# Nanobody mutations against RecO

The target is the DNA repair protein RecO from Pseudomonadota: MQHSLGYILRTRPYSDANVIVDLFSKQAGRITCMARPAKLRGKVQKGHLQPFRILQVELQGRGEMLRLSQTDERFRHRIPVANLLYGLYLNELILRLIPQNTSLDAMYRYYQDALQLLVESDEPMLVAMRFELALMDGLGHTLNLWNDDHNGSELIAGQRYLYSAGSGVLPYDANQPQPAGVLVSSDLLIAMREPAEMTMSDLQQQRQFLDKFWLQLVSKPFNSRKLLSF

The starting nanobody, numbered sequentially like the target: QVQLQESGGGLVQAGGSLRLSCAASGYTDIISIYGWYRQAPGKEREFVAAITEFGNTFYADSVKGRFTISRDNAKNTVYLQMNSLKPEDTAVYYCAAYSYIYPDLLYWGQGTQVTVSS

Predicted starting complex, target first:
């Protein structure tokens, strides 16, 4: 993996001259590497180590920690200040949910498209929620909008179902033992069949479902999510 | 723009099989989900099957076990293998394409007729 396109998701200090870089690479997926950035000249410029830029990168080395040996900026998403926190939220989703050295080519494309939509969107939380649905699917947690996943029966309007990771959309009976999961209304699932026609109430329910779902998968809430309102 | 073209419809006897194809062209990178829907005369269009970009599949209860949706990413083509066909499967079958990121983008094909004789 000598050359790739990628985004910086995060940098962290390591020493006086080195930083740890979390990269979302088109070719290699999410990877962590080491960089020695230069201020003005050099193969890795400090100014390139910013989020929301498509970089051509060169990685070198063997073993556990690759070295970022060259960067070249190819494109920059000019996300307005009002939408920057939503971009950081997308970065945290990738950092927390996509395993290292896992290539999900479709998620790279969804991330790139979501960032570009944040450049002009007046509804950046909706952009984020759409990315989250794609991420759920890419992680194997797809919502069945038509049938329960236990019996294969059509969803009954006005009913509650349990979405259980690994098992899907299950019938819900409050009087019976239930696996771990998130309650979801069949009315929400049915509304999601036509996303462009979802009401604000539907979208608020979807936001609540996504928040509860992610919390069950991770040990701590997302730091960036706390800074966003919806 | 995305264009969808169905093929493979026709007349078949009950108990027989057909394979529908849906060829996608244009800017297909935005497609997240392909679906098959059907509409019999005088009835509303109903869901048949769907497949996501990640390979997860969904089926209407009425076709589960008899129909199989699949995709060939190299050809940008989605298939519906229909086995054990019944007269009630008679309908115009439509291919549809959705995007997670661009929810206003819903594309439909022109439809292909499937007729199952008793």
């Amino acid at each position: 993996m000598q050359h790739s396109l990628g985004y910086i998701l995060r940098t962290r200090p390591y020493s006086d001259a080195n930083v740890i870089v979390d990269l979302f690479s088109k070719q290699a997926g999410r990877i962590t590497c080491m960089a020695r950035p230069a201020k003005l000249r050099g193969k890795v410029q400090k100014g390139h180590l910013q989020p929301f830029r498509i970089l051509q990168v060169e990685l070198q080395g063997r073993g556990e920690m690759l070295r970022l040996s060259q960067t070249d900026e190819r494109f920059r998403h000019r996300i307005p200040v009002a939408n920057l926190l939503y971009g950081l939220y997308l970065n945290e989703l990738i950092l927390r949910l996509i395993p290292q050295n896992t290539s999900l080519d479709a998620m790279y494309r969804y991330y790139q498209d979501a960032l570009q939509l944040l450049v002009e969107s007046d509804e950046p939380m909706l952009v984020a929620m759409r990315f989250e649905l794609a991420l759920m699917d890419g992680l194997g947690h797809t919502l069945n909008l038509w049938n329960d996943d236990h019996n294969g029966s059509e969803l009954i309007a006005g009913q509650r179902y349990l979405y259980s990771a690994g098992s899907g959309v299950l019938p819900y009976d409050a009087n019976q033992p239930q696996p771990a999961g998130v309650l979801v209304s069949s009315d929400l699932l049915i509304a999601m069949r036509e996303p462009a026609e979802m009401t604000m109430s539907d979208l608020q329910q979807q936001r609540q479902f996504l928040d509860k779902f992610w919390l069950q998968l991770v040990s701590k809430p997302f730091n960036s999510r706390k800074l966003l309102s919806f | 723009q995305v264009q969808l073209q169905e093929s493979g419809g026709g007349l078949v006897q009950a108990g027989g099989s057909l394979r529908l194809s849906c060829a996608a062209s244009g800017y297909t990178d935005i497609i997240s989900i392909y679906g098959w829907y059907r509409q019999a005369p005088g009835k509303e269009r109903e869901f048949v099957a769907a497949i996501t970009e990640f390979g997860n599949t969904f089926y209407a209860d009425s076709v589960k076990g008899r129909f199989t949706i699949s995709r060939d990413n190299a050809k940008n083509t989605v298939y519906l293998q229909m086995n054990s066909l019944k007269p009630e499967d008679t309908a115009v079958y439509y291919c549809a394409a959705y995007s997670y990121i661009y929810p206003d983008l819903l594309y439909w094909g022109q439809g292909t007729q499937v007729t199952v004789s008793s």

All structures and effects described here are a model's predictions, unverified by experiment.

## 1. D29A+T52M+F54L

The nanobody's D29 (CDR1) hydrogen-bonds to RecO R109. In CDR2, T52 hydrogen-bonds to RecO D137, and F54 packs against RecO A106, M107, Y110, D137 and G138. How does this mutant fare?

Predicted binding is greatly reduced. No reliable pose emerges, though methionine could not replace threonine's hydroxyl bond.

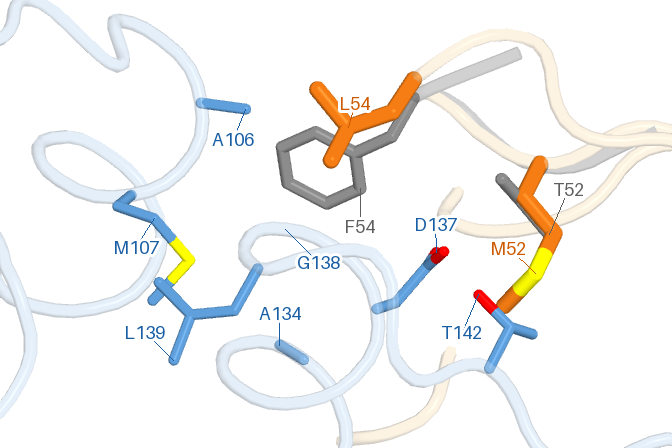
F54L and T52M on the earlier pose near RecO D137 and G138, with old side chains gray, new ones orange and target residues blue. Here and below, any dashes link polar atoms that lie close in one sampled model; only those that persist from model to model count as bonds in the text.

## 2. F58S+P103E

F58 (CDR2) rests on RecO T142 and N144, and P103 (CDR3) on RecO R130 and P195. What do polar replacements do?

The calculation strongly disfavors them. The pose is uncertain, but both sites may need nonpolar rings.

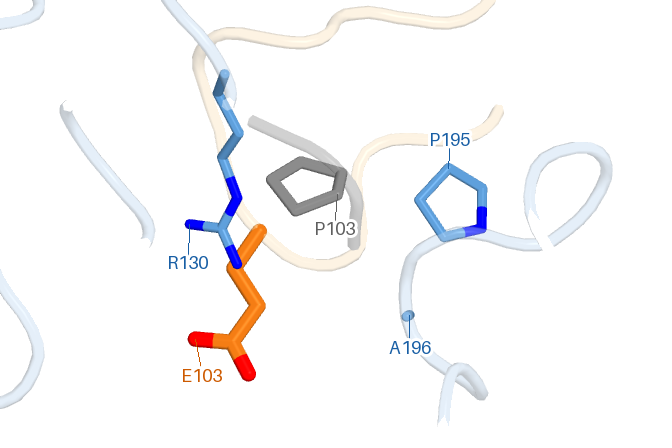
P103E on the earlier pose, beside RecO R130 and P195.

## 3. D29I+F54Y+Y102D

D29 bonds to RecO R109, F54 lies against RecO Y110 and G138, and Y102 (CDR3) covers RecO D113 and L117. What happens when all three change?

Predicted binding is sharply reduced, with no dependable pose. An aspartate at 102 may be repelled by RecO D113.

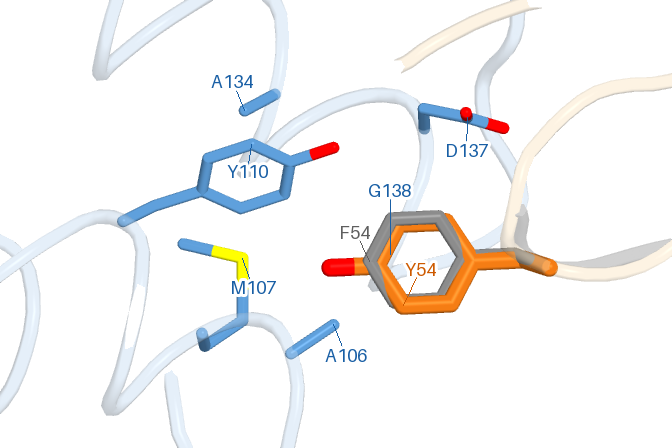
F54Y on the earlier pose, near RecO Y110 and G138.

## 4. D29S+F54V+Y102G

These positions again face RecO R109, G138 and L117, respectively. How do smaller residues perform?

They are heavily disfavored, and the model cannot place the nanobody confidently. Removing two aromatic rings probably costs packing.

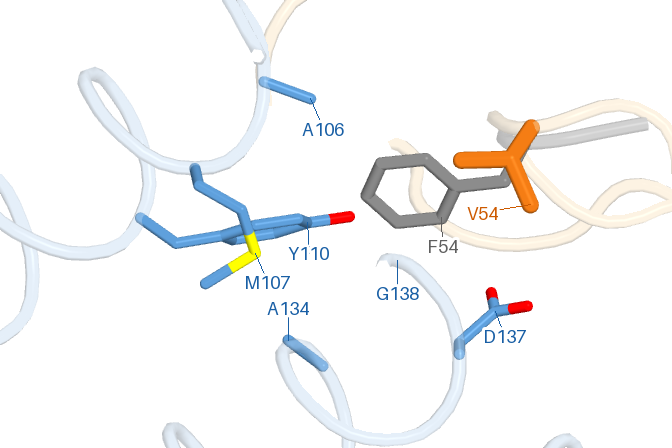
F54V on the earlier pose, near RecO Y110 and G138.

## 5. N56G+F58V+D104Y

N56 (CDR2) hydrogen-bonds to RecO D137 and T142, F58 packs on RecO T142 and N144, and D104 (CDR3) grazes RecO A196. What is the effect?

Predicted binding is much reduced. Without a trustworthy pose, the trimmed CDR2 side chains are only suspects.

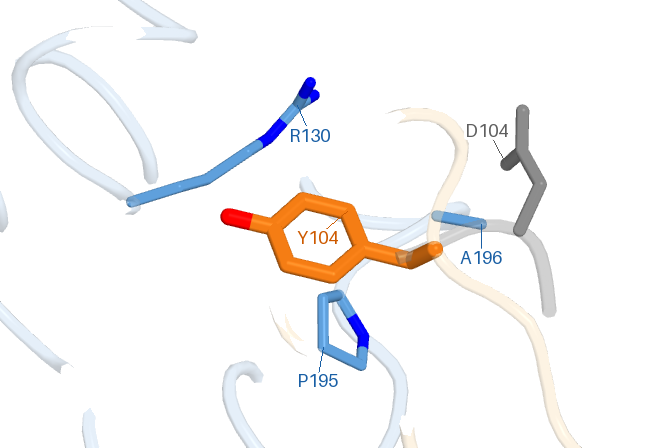
D104Y on the earlier pose, near RecO P195 and A196.

## 6. D29S+I101L

D29 bonds to RecO R109 through a backbone hydrogen bond, while I101 (CDR3) packs on RecO Y110, R130 and F131. What does this pair do?

Predicted binding is greatly improved, and this mutant becomes the running best. S29 keeps the bond. L101 additionally reaches RecO D113, A114 and L117, while Y102 leaves D113. Leucine branches farther from the backbone and probably fits better between these helices, though serine may contribute.

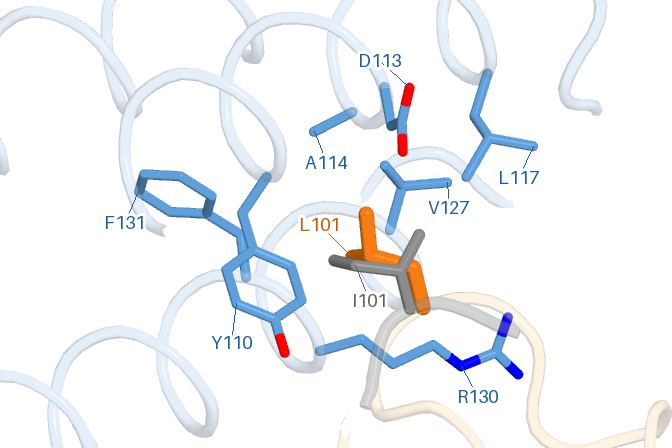
I101L among RecO Y110, A114, L117 and F131.

## 7. T52K+E53F+Y100H

T52 and Y100 (CDR3) both hydrogen-bond to RecO D137, and E53 (CDR2) forms a salt bridge with RecO R109. How does replacing them turn out?

The calculation strongly disfavors it and finds no convincing pose. Disturbing both partners of RecO D137 may be responsible.

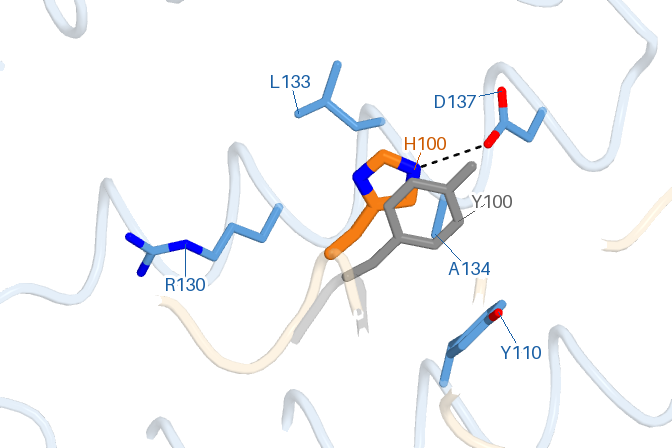
Y100H near RecO L133, A134 and D137.

## 8. Y100D+L101I

Y100 packs on RecO Y110, L133, A134 and D137, and L101 lies among RecO A114, L117 and F131. What follows from changing both?

Predicted binding is far lower, and the pose is unresolved. Aspartate likely puts a negative charge beside RecO D137, while isoleucine undoes the earlier leucine mutation.

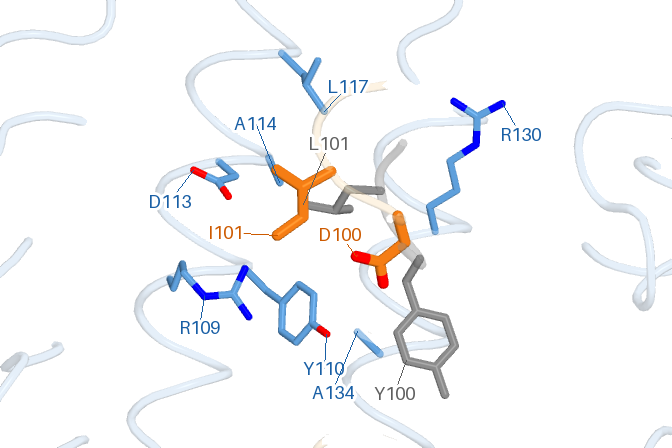
L101I and Y100D on the earlier pose, near RecO Y110 and A134.

## 9. E53L+Y100F+Y102R

E53 pairs with RecO R109, Y100 bonds to RecO D137, and Y102 touches RecO L117. Where does this mutant land?

It is strongly disfavored. L53 packs on RecO A106 and Y110 without the salt bridge, and R102 still touches L117. F100 retains only RecO L133, suggesting that tyrosine's hydroxyl anchors the ring.

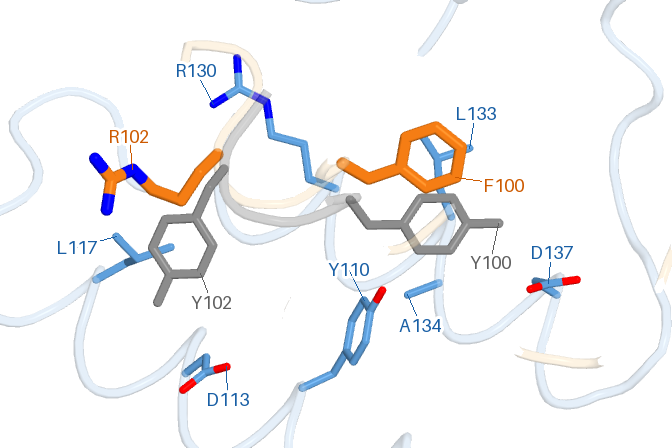
Y100F and Y102R near RecO L117, L133 and D137.

## 10. S29D+E53N+N56K

S29 and E53 engage RecO R109, and N56 bonds to RecO D137 and T142. What do these polar swaps yield?

Predicted binding is reduced. D29 only brushes RecO R109, N53 keeps just a bond to RecO Y110, and K56 rests on T142 without hydrogen bonding. Polar contacts lost without replacement may explain the decline.

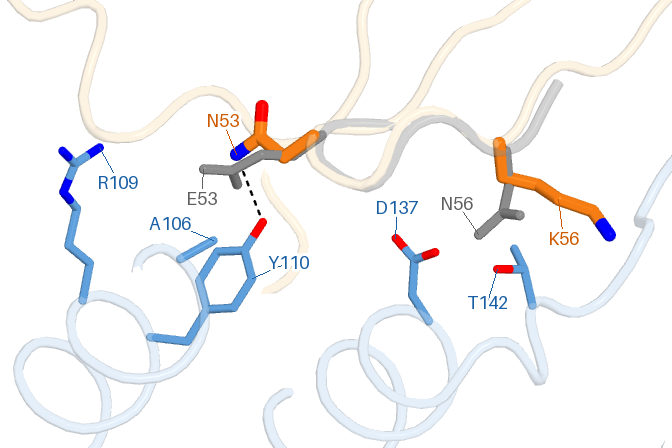
E53N and N56K near RecO R109, Y110 and T142.

## 11. F58Y+Y100R+D104V

F58 now covers RecO T142, L143, N144 and W146, Y100 bonds to RecO D137, and D104 skims RecO A196. What is the result?

The calculation heavily disfavors this mutant. V104 packs on A196, but Y58 loses L143 and R100 touches only RecO Y110. Losing tyrosine's packing and hydrogen bond at 100 is a plausible cause.

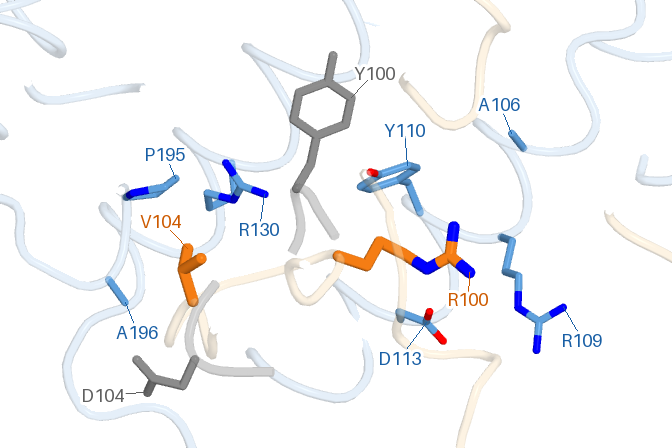
Y100R and D104V near RecO Y110 and A196.

## 12. S32T+F58Y+Y98D

S32 (CDR1) hydrogen-bonds to RecO Y110, F58 covers the RecO loop from T142 to W146, and Y98 (CDR3) has no stable contact. How does this combination do?

Predicted binding is sharply reduced. T32 packs without the hydrogen bond, Y58 keeps only T142, and D98 stays unengaged. Y100 also leaves RecO Y110, hinting at a wider shift.

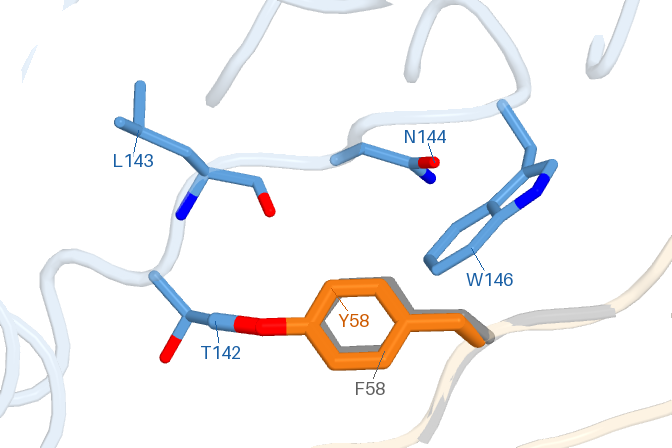
F58Y beside RecO T142, L143, N144 and W146.

## 13. F58Y+P103S

F58 lies on that same loop, and P103 on RecO R130 and P195. What do two added hydroxyls bring?

They are strongly disfavored, although S103 hydrogen-bonds to R130. Y58 loses RecO T142 and L143. Every F58Y mutant loses L143, so the hydroxyl may fit poorly, but it is never tested alone.

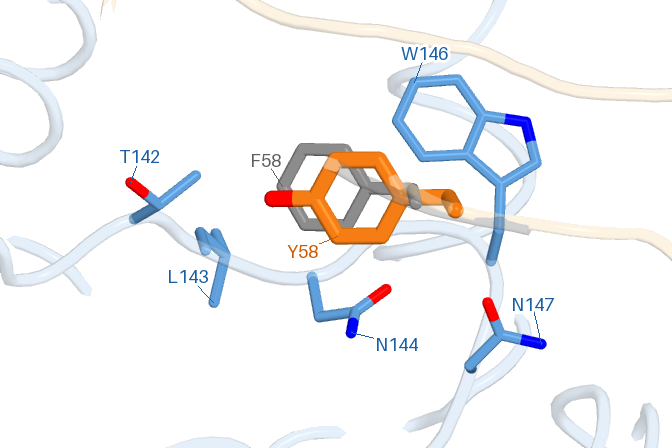
F58Y near RecO L143, N144 and W146.

## 14. E53L+N56R+L106R

E53 pairs with RecO R109, N56 bonds to RecO D137 and T142, and the nanobody's L106 (CDR3) makes no lasting contact. What happens here?

Predicted binding is improved, making this the running best. R56 forms a salt bridge with RecO D149 and bonds to the T142 backbone. R106 does likewise with RecO E194 and the R193 backbone. Arginine's long reach and multiple hydrogen-bond donors probably offset the salt bridge lost at L53, which packs on RecO A106.

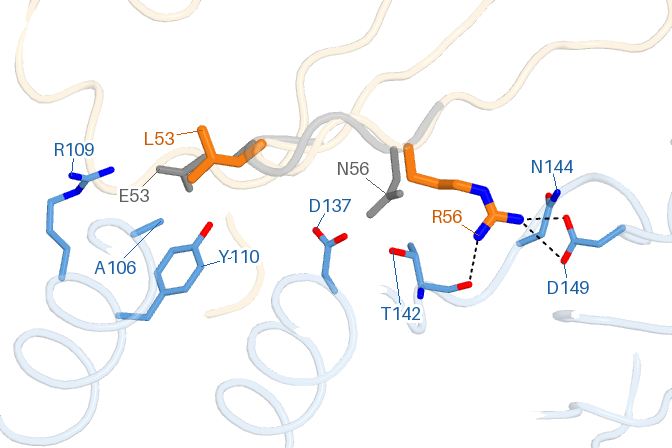
N56R and E53L near RecO A106, T142 and D149.

## 15. I30V+S99N+D104R

I30 (CDR1) grazes RecO Y110 and D113, S99 (CDR3) has no steady partner, and D104 skims RecO A196. What comes of changing them?

The calculation favors this mutant, which becomes the running best. V30 packs on RecO A106, R109 and Y110, and Y98 gains RecO P195, while F54 leaves RecO A106 and M107. N99 and R104 make only glancing contact. The smaller valine may seat better against the helix, but its share is not isolated.

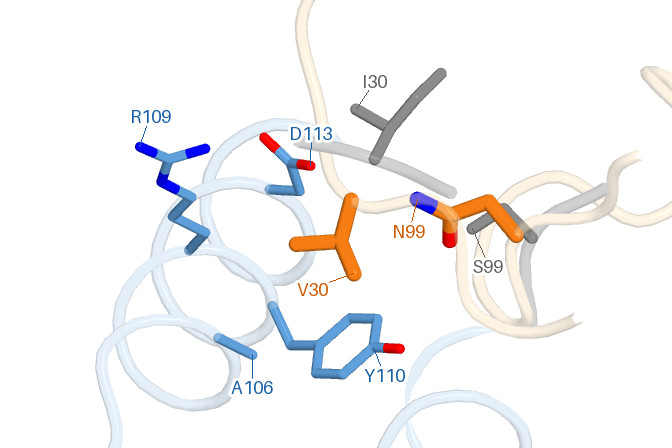
I30V and S99N near RecO A106, R109 and Y110.

## 16. F54A+Y100R+R106P

F54 packs on RecO D137 and G138, Y100 bonds to D137, and R106 pairs with RecO E194. How does this mutant compare?

Predicted binding is greatly reduced, even though R100 forms a salt bridge with D137. A54 hardly reaches the target, P106 disengages, and T52 loses its bond to D137. These losses likely outweigh the new charge pair.

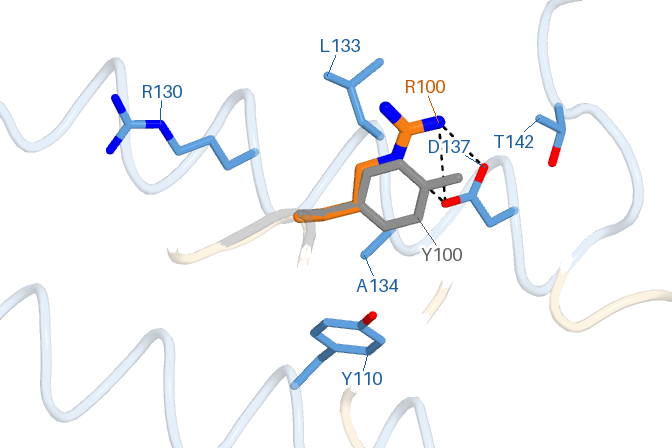
Y100R beside RecO L133, A134 and D137.

## 17. L53N+F58L

L53 brushes RecO A106, Y110 and D137, while F58 spans the RecO loop from T142 to W146. What do these mutations do?

The calculation disfavors them. N53 hydrogen-bonds to Y110, but L58 keeps only RecO N144, and R56 loses its bond to the T142 backbone. Leucine probably covers too little of the loop.

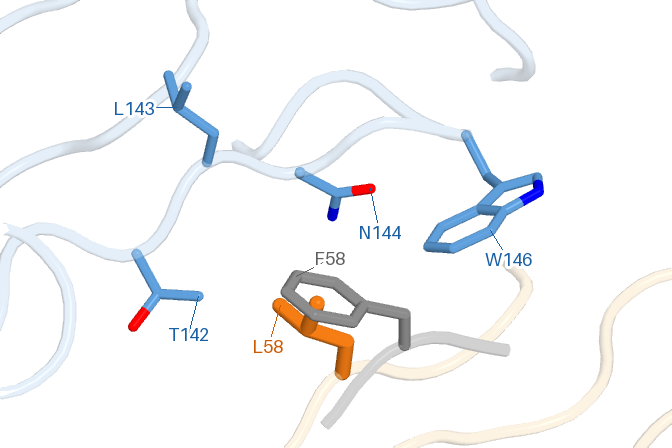
F58L beside RecO T142, N144 and W146.

## What the predictions favor against RecO

Mutant 15 is the best overall, with much improved predicted binding over the start. It carries D29S+I30V+E53L+N56R+S99N+I101L+D104R+L106R.

Its sequence: QVQLQESGGGLVQAGGSLRLSCAASGYTSVISIYGWYRQAPGKEREFVAAITLFGRTFYADSVKGRFTISRDNAKNTVYLQMNSLKPEDTAVYYCAAYNYLYPRLRYWGQGTQVTVSS

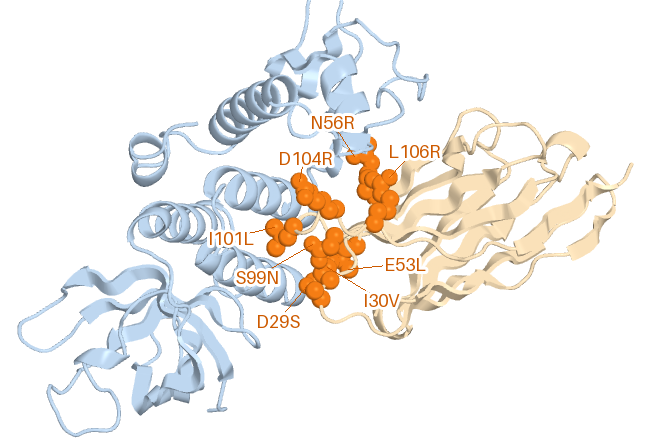
The final complex, with RecO pale blue, the nanobody pale orange and the mutated side chains as orange spheres.

Because mutations always come in groups, preferences at single positions are inferences. Against RecO's helices, the predictions favor leucine at nanobody position 101, between target Y110, A114 and F131, flanked by Y102 and P103. Target D137 is best met by the hydroxyls of T52 and Y100, with F54 packed alongside. In CDR1, small residues suit the surface around target Y110: S29, V30 and the hydrogen-bonding S32.

On RecO's loops, the predictions favor aromatic packing from F58, with framework F47 on target W146. Arginines at nanobody positions 56 and 106 reach the acidic target residues D149 and E194. Position 53 can do without its salt bridge.

The changes to avoid are replacing Y100, shrinking the rings at 54 and 58 or adding hydroxyls to them, and placing acids near target D113 or D137. A new polar contact is unlikely to pay when it comes at the cost of established packing.